A surface that mixes positive and negative charges with small nonpolar patches asks a binder to do two things at once: cover the hydrocarbon, and find partners for any polar groups it shields from water. This site on a glutathione transferase from Oppiidae is such a surface, with arginines, carboxylates and prolines spread across helices and loops. Our binder is a nanobody. Every structure and outcome here comes from computation, with no affinity measured.

The target sequence: MSSAPVPTLGYWECRGMGQPIRSLLAYAGVNYTDKRYKFSVSEIWESDKTDTLGLDFPKLPYYIDGDLKLSQSMSILRYLGRKYALVATDDRQRALQDMCEQQVIDMAQSFVKTIVFAADYKAKTSDYLSSTLKPQLDLLVKFLADKQWLIGGQLSYVDFIAYEVMDWLRRFTPETIGKYATIGQYLDRFEALPAINAYQNSVQYKPGPIMGHGDGWNL

The starting nanobody: QVQLQESGGGLVQPGGSLRLSCAASGFTLTNYWMSWVRQAPGEGREWVSSIKGREGITFYAKSVKGRFTIARDNVKNTLYLLMDSLKSDDTAVYYCAKSRGMYSLPDGSWGQGTQVTVSS

Structure prediction before any mutation:
């Protein structure tokens, strides 16, 4: 009756780039330990970082799966994507997947830098929406087109990233997101996945904070 | 049978407050997106606010953020809209809606709604 230890995901007590990993694990039905580090007692992470985990590159998030000890959110997501069959299967679609991953990360970074971490975000919001976000949403809508998911008829790990980033943006500016029927339908489709619906209605799902720190908008 | 009954509308002066209620039967509020939508005379329907999930994540239209609060009582299976600092532009029939997604059309027909009139 012996079994391998359950995997551990370590991240801050927030959504951030930890949340796509949590959603993917929930979708895949993986039993794991969700280790959450509070910013208010960062000493706990600093201790684990130096003393006990054996990470080659000690950072949050980390994922420990038996002997495999990973850090870097995109590396973890790519690993889990392969492990749970949430990746493109041919070279052309894998190239599009890699490109789409980076595009969605660019969208996340522009939002976090301009809105979440900037104390003057209210003064920057109008320009961010018109000059940065709207063009990014136009391109994402064009890329998604009539597909069910970003890479086609099957979920990819990039859909977990895109959902998270679109959900942040919907939390910040629901009317802007609401102008894009394709994005709204995409969000609804992801939330309608039975495992995601069950997860988002469970006590394990924490709706916020998005980043948990920063001087700007922080929900 | 799924049913939504709006109430609590009325005539108020600018700066006044109202609490709208939406009694739900035939389903559990926390399993759906629940929304308030309003329709002013001669206008289309305008989304006001939504609440989602067991934790009650809330969303607000720009025009009402900071003045309106969406809430619910899961024991009574009732949705609320707490409206403060009312303005004449808030005059409308207010509807509650149950849907499977924030931007989806409501499941089922619209009810009669509840009239809110803000006049000096």
């Amino acid at each position: 009756m012996s079994s391998a230890p359950v995997p551990t995901l370590g991240y801050w007590e927030c959504r951030g780039m930890g949340q796509p990993i949590r959603s993917l694990l929930a979708y895949a039905g993986v039993n794991y330990t969700d280790k959450r580090y509070k910013f208010s007692v960062s000493e706990i992470w600093e201790s684990d970082k130096t003393d006990t985990l054996g990470l080659d590159f000690p950072k949050l998030p980390y994922y420990i799966d038996g002997d495999l000890k990973l850090s870097q959110s995109m590396s973890i997501l790519r690993y889990l994507g392969r492990k749970y069959a949430l990746v493109a299967t041919d070279d052309r679609q894998r190239a599009l997947q890699d490109m789409c991953e980076q595009q969605v990360i660019d969208m996340a970074q522009s939002f976090v830098k301009t809105i979440v971490f900037a104390a003057d975000y209210k003064a920057k919001t109008s320009d961010y929406l018109s000059s940065t976000l709207k063009p990014q949403l136009d391109l994402l809508v064009k890329f998604l087109a009539d597909k069910q998911w970003l890479i086609g008829g099957q979920l990819s790990y990039v859909d977990f990233i895109a959902y998270e980033v679109m959900d942040w943006l919907r939390r910040f500016t629901p009317e802007t997101i609401g102008k894009y029927a394709t994005i709204g339908q995409y969000l609804d489709r992801f939330e309608a996945l039975p495992a995601i619906n069950a997860y988002q209605n469970s006590v394990q799902y924490k709706p916020g904070p998005i980043m948990g720190h920063g001087d700007g908008w922080n929900l | 049978q799924v049913q939504l009954q709006e109430s609590g509308g009325g005539l108020v002066q600018p700066g006044g407050s109202l609490r709208l209620s939406c009694a739900a039967s035939g389903f559990t509020l926390t399993n759906y997106w629940m929304s308030w939508v309003r329709q002013a005379p001669g206008e289309g329907r305008e989304w006001v606010s939504s609440i989602k999930g067991r934790e009650g994540i809330t969303f607000y239209a720009k025009s009402v953020k900071g003045r309106f609060t969406i809430a619910r009582d899961n024991v009574k299976n009732t949705l609320y809209l707490l409206m403060d600092s009312l303005k004449s532009d808030d005059t409308a029939v207010y509807y509650c809606a149950k849907s499977r997604g924030m931007y989806s059309l409501p499941d089922g027909s619209w009810g009669q709604g509840t009239q809110v009139t803000v006049s000096s």

Numbering runs sequentially along each chain, without an antibody scheme. At the start, the binder's Trp33 in CDR1, Phe59 in CDR2, and Met102 and Tyr103 in CDR3 gather around target Arg170. From the framework, Trp47 and Lys62 reach the stretch containing target Pro174 and Glu175. Each mutant is made from, and compared with, the current lead, initially this design.

The first mutant changes Gly53 to Gln, Glu55 to Trp and Gly101 to Arg. It underperforms badly in silico. The glycines only graze target Asn201 and Asp188, respectively, while Glu55 rests against target Pro207. The mutant has no reliable placement, perhaps because of the added bulk.

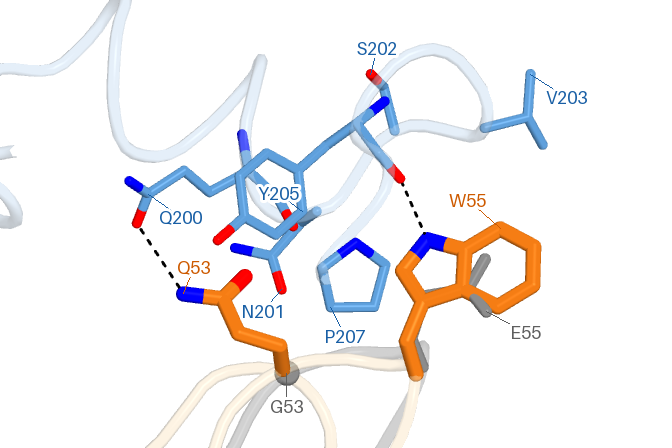
Glu55 to Trp and Gly53 to Gln near target Asn201 and Pro207, with old side chains gray, new ones orange and target residues blue. Throughout, dashed lines are the polar contacts of just the one model drawn; the text counts only contacts that most of the models share.

Next come Phe59 to Tyr, Gly101 to His and Tyr103 to Gln, and the predicted effect is strongly negative. Phe59 lies against target Arg170 and Arg171. Tyr103 touches target Arg170, Ile177, Gly178 and Gly184, and hydrogen-bonds to the Pro174 backbone. Losing that ring is a plausible cause, though the changes cannot be separated.

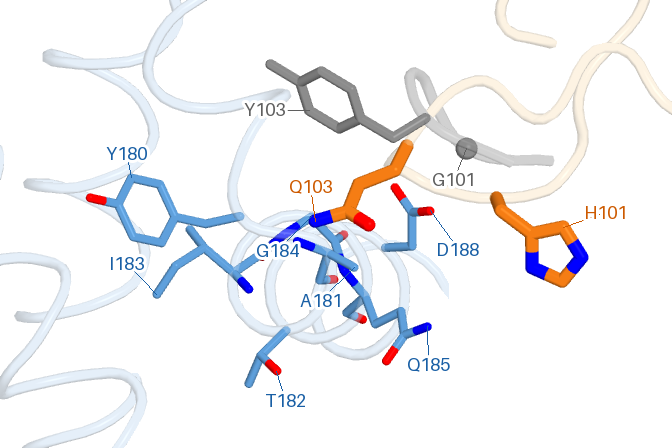
Tyr103 to Gln and Gly101 to His, overlaid on the lead's pose near target Gly184 and Asp188.

Changing Lys52 to Leu in CDR2 is predicted to destabilize the complex severely. The lysine forms a salt bridge with target Glu191 and a hydrogen bond with Gln200. Leucine's hydrocarbon side chain can supply neither, which may explain why no convincing pose emerges.

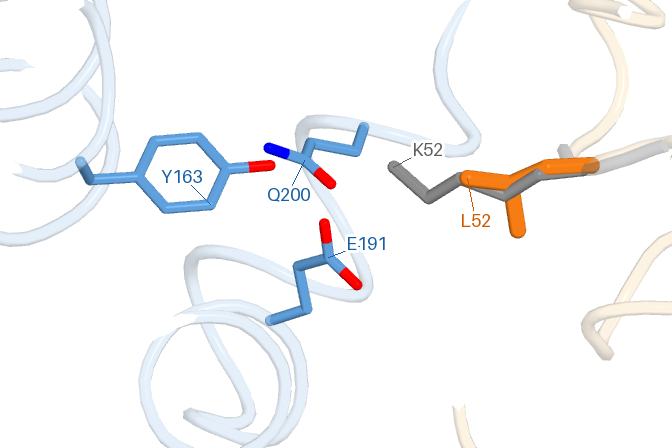
Lys52 to Leu, overlaid on the lead's pose near target Glu191 and Gln200.

Met102 to Asp underperforms by a wide margin in silico. Methionine lays its side chain against target Arg170, while its backbone hydrogen-bonds to Asp188. Aspartate might seem a good partner for arginine, but it probably sacrifices packing and brings negative charge too near the target's carboxylate.

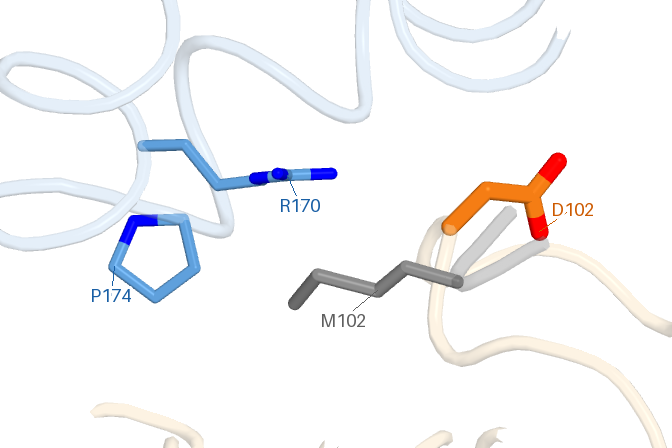
Met102 to Asp, overlaid on the lead's pose near target Arg170 and Pro174.

For Lys52 to Asn, Gly53 to Gln and Tyr103 to Thr together, the predicted effect is sharply negative. The binder gives up both the charge that pairs with target Glu191 and the ring that spans Arg170 to Gly184. Either loss could matter, and the new contacts are uncertain.

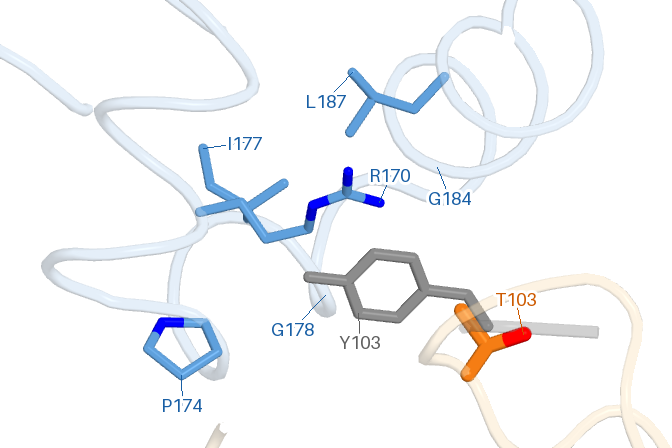
Tyr103 to Thr, overlaid on the lead's pose near target Arg170, Ile177 and Gly184.

Ile57 to Val, in CDR2, outperforms the current lead in silico. Isoleucine touches target Arg171, Tyr205 and Pro207. Valine, one carbon smaller, keeps Arg171 and Pro207 but loses Tyr205, so the contacts alone do not explain the gain. Val57 is carried forward.

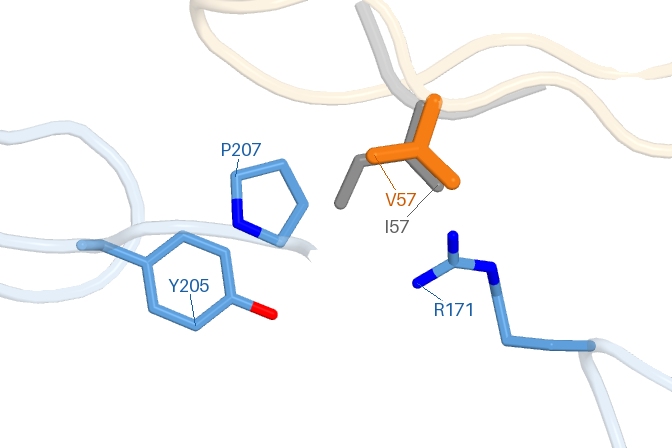
Ile57 to Val beside target Arg171, Tyr205 and Pro207.

The change of Arg54 to Ser is predicted to destabilize the complex greatly. This CDR2 arginine leans on target Asn201 and Val203. Serine is probably too short to cover the same surface, and the mutant cannot be placed with confidence.

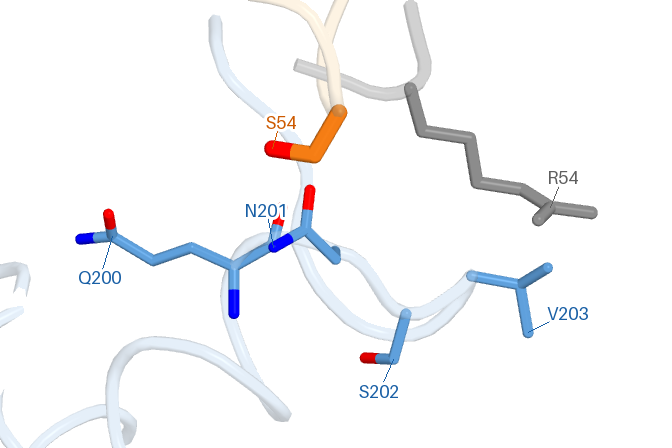
Arg54 to Ser, overlaid on the lead's pose near target Asn201 and Val203.

With Phe59 to Asp, the predicted effect is strongly negative. The phenyl ring gives target Arg170 and Arg171 a broad face to lie against, an arrangement arginines often favor. Aspartate offers opposite charge but little surface, apparently a poor exchange.

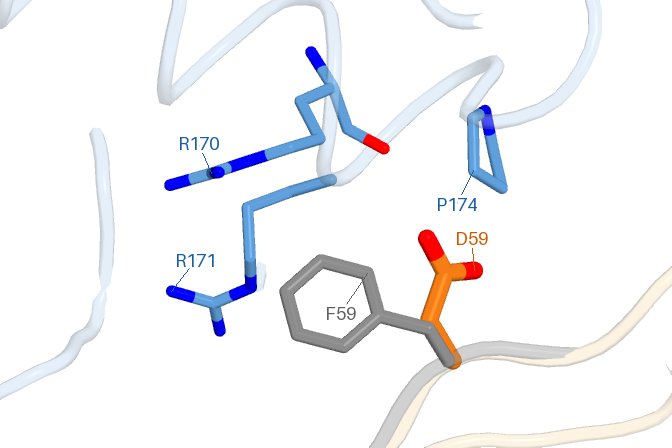
Phe59 to Asp, overlaid on the lead's pose near target Arg170 and Arg171.

A mutant combining Arg54 to His, Phe59 to Glu and Ser104 to Arg underperforms heavily in silico. It replaces the arginine beside target Asn201, the ring against the target's arginine pair, and the CDR3 serine that hydrogen-bonds to target Asp188. The result echoes the previous acid at position 59 without isolating it.

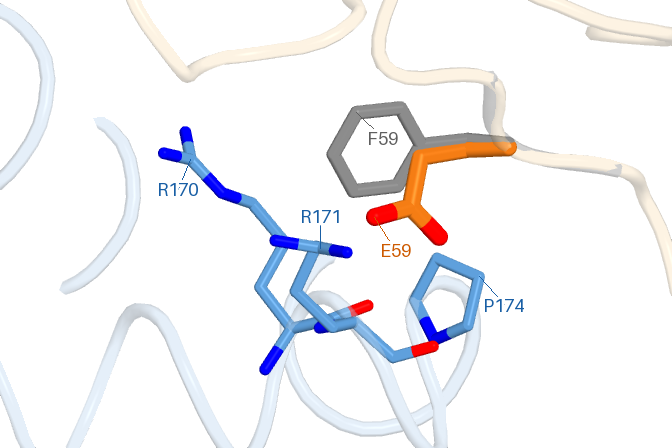
Phe59 to Glu, overlaid on the lead's pose near target Arg170 and Arg171.

Glu55 to Asp, Gly101 to Asn and Tyr103 to Phe are jointly predicted to destabilize the complex severely. Phenylalanine lacks the hydroxyl for bonding to the target's Pro174 backbone, aspartate has less reach toward Pro207, and asparagine may crowd or constrain CDR3 near Asp188. Any of these could contribute.

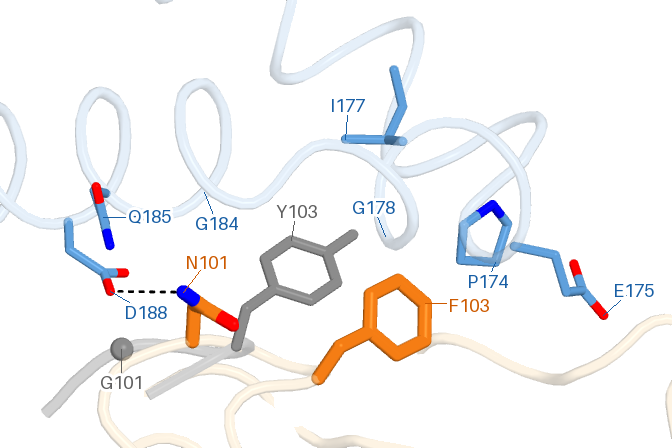
Tyr103 to Phe and Gly101 to Asn near target Pro174, Gly184 and Asp188.

In CDR1, Trp33 to Asn has a large negative predicted effect. Tryptophan both covers target Arg170 and hydrogen-bonds to Glu191. Asparagine can donate a hydrogen bond too, but probably cannot reach these partners from the same backbone position.

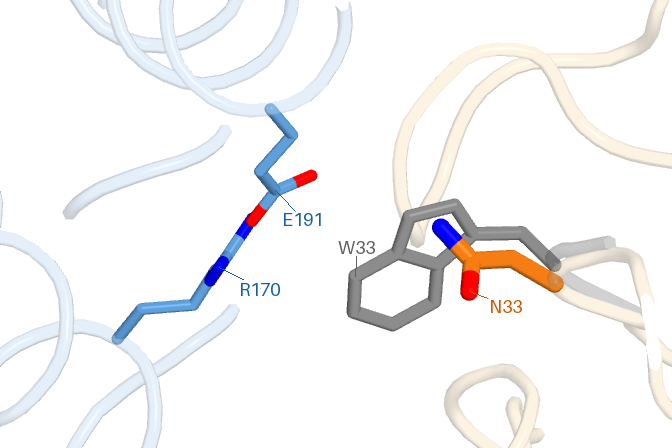
Trp33 to Asn, overlaid on the lead's pose near target Arg170 and Glu191.

At the same position, Trp33 to Tyr is predicted to stabilize the complex. Where tryptophan rests on target Arg170 and bonds only to Glu191, tyrosine hydrogen-bonds to both and also sits against Glu191. Its hydroxyl can donate and accept, which seems well suited to this oppositely charged pair. Tyr33 joins Val57 in the current lead.

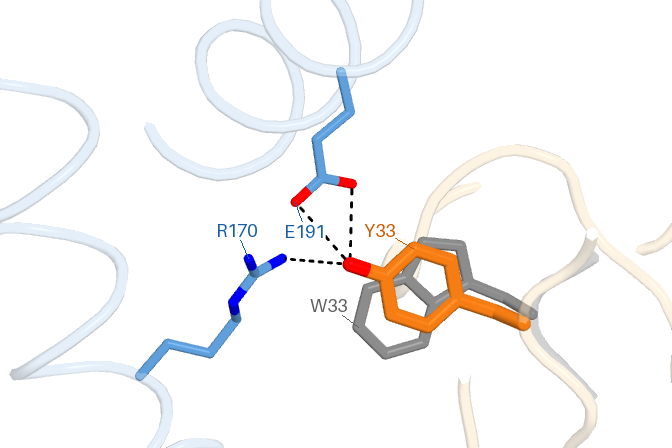
Trp33 to Tyr beside target Arg170 and Glu191.

The next mutant carries Lys52 to Arg, Glu55 to His and Gly108 to Ala, and its predicted effect is positive. In the current lead, Lys52 no longer makes its original bonds and merely brushes target Asn201. The longer arginine restores the Glu191 salt bridge and Gln200 hydrogen bond. His55 keeps glutamate's contact with target Pro207, adds Tyr205, and hydrogen-bonds to the backbones of Ser202 and Tyr205. Position 108, in CDR3, has no consistent target contact before or after.

Other residues shift as well. Binder Arg54 trades contact with target Ser202 for a backbone hydrogen bond to Asn201. Binder Tyr103 loses its Pro174 bond and Ile177 contact, but now touches target Asp188 and bonds to it through its own backbone. No single change can claim the gain, and all three are kept.

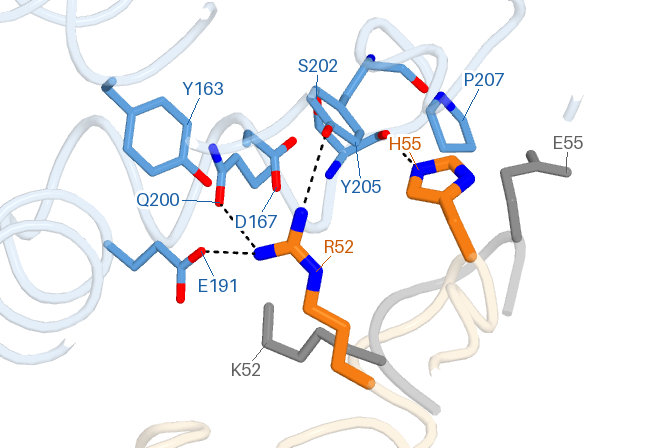
Glu55 to His and Lys52 to Arg near target Glu191, Gln200, Ser202, Tyr205 and Pro207.

Arg52 to Asp greatly underperforms this lead in silico. A short, negative side chain replaces the long, positive one that reaches target Glu191 and Gln200. Attraction to the glutamate likely turns into repulsion, and no dependable pose remains.

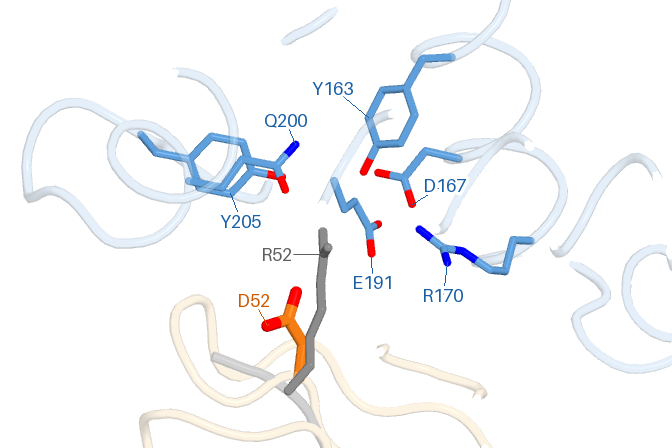
Arg52 to Asp, overlaid on the lead's pose near target Asp167, Glu191 and Gln200.

Combining Val57 to Tyr, Gly101 to Phe and Tyr103 to Lys is predicted to destabilize the complex strongly. Large rings replace small residues beside target Pro207 and Asp188, while a positive charge replaces the ring against Arg170. Crowding and repulsion are both possible explanations.

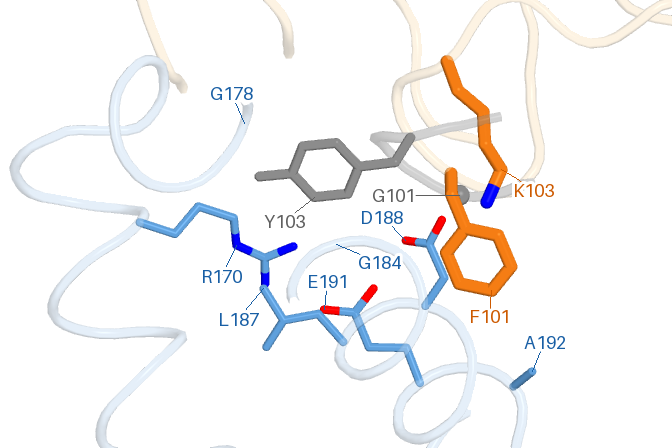
Tyr103 to Lys and Gly101 to Phe, overlaid on the lead's pose near target Arg170 and Asp188.

For Val57 to Asp, the predicted effect is steeply negative. Valine sits against target Arg171 and Pro207, and aspartate keeps the proline contact while forming a salt bridge with the arginine. A new salt bridge need not be a gain: here it may fail to repay the cost of stripping water from a carboxylate.

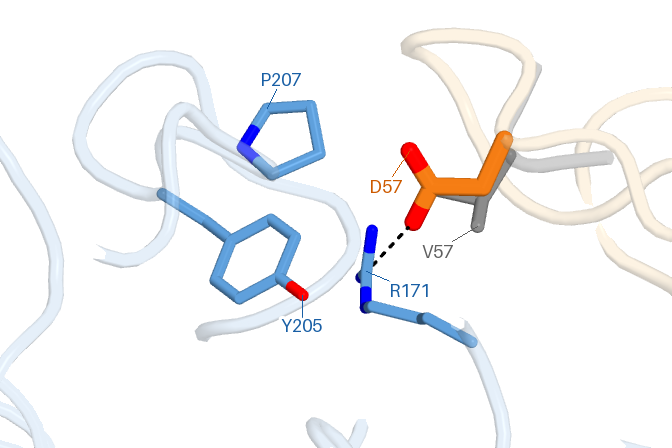
Val57 to Asp beside target Arg171, Tyr205 and Pro207.

Phe59 to Trp, Gly101 to Ala and Tyr103 to Lys give a mutant that underperforms severely in silico. The ring against target Arg170 and Arg171 grows, the glycine near Asp188 gains a methyl group, and lysine again replaces the tyrosine beside Arg170. Without a trustworthy pose or separate changes, the cause stays open.

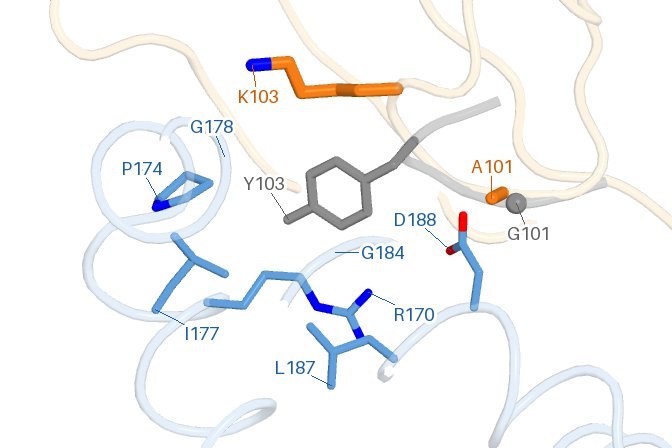
Tyr103 to Lys and Gly101 to Ala, overlaid on the lead's pose near target Arg170 and Asp188.

Changing Arg54 to His, Gly101 to His and Tyr103 to Leu has a strongly negative predicted effect. Histidine may not reproduce arginine's fit against target Asn201, nor leucine the flat ring's fit along Gly178 and Gly184. Added bulk near target Asp188 could also interfere.

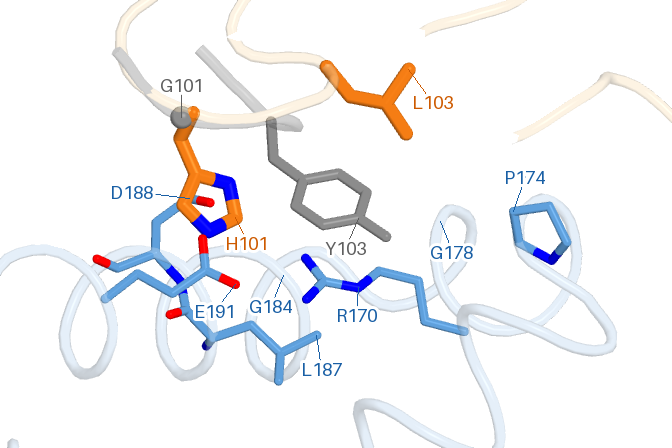
Tyr103 to Leu and Gly101 to His, overlaid on the lead's pose near target Gly178, Gly184 and Asp188.

The best design overall carries Trp33 to Tyr, Lys52 to Arg, Glu55 to His, Ile57 to Val and Gly108 to Ala. It far outperforms the starting nanobody in silico, and its interface is predicted with confidence.

Its sequence: QVQLQESGGGLVQPGGSLRLSCAASGFTLTNYYMSWVRQAPGEGREWVSSIRGRHGVTFYAKSVKGRFTIARDNVKNTLYLLMDSLKSDDTAVYYCAKSRGMYSLPDASWGQGTQVTVSS

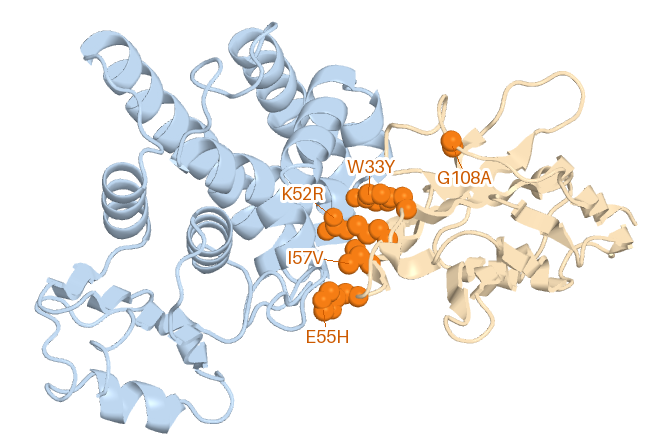
The whole final complex, with the target pale blue, the binder pale orange and side chains that differ from the start as orange spheres.

Against this target, the predictions favor surrounding Arg170 with large, uncharged side chains: the binder's Tyr33, Phe59, Met102 and Tyr103. At position 33, they prefer an aromatic ring whose polar tip reaches both target Arg170 and Glu191. In CDR2, they favor a long, positive residue at 52 for target Glu191 and Gln200, arginine at 54 against Asn201, and a compact nonpolar residue at 57 against Arg171 and Pro207. Histidine at 55 appears to suit the target's loop backbone, although its contribution is never isolated.

The predictions argue against acids at binder positions 52, 57, 59 and 102, even where a target arginine is close, and against leucine at 52 or short polar residues at 33 and 54. Keeping the binder's Gly53, Gly101 and Tyr103 is prudent, though they are only ever changed alongside other residues. Above all, the modelled site favors side chains that preserve close packing and have the reach to meet their polar partners.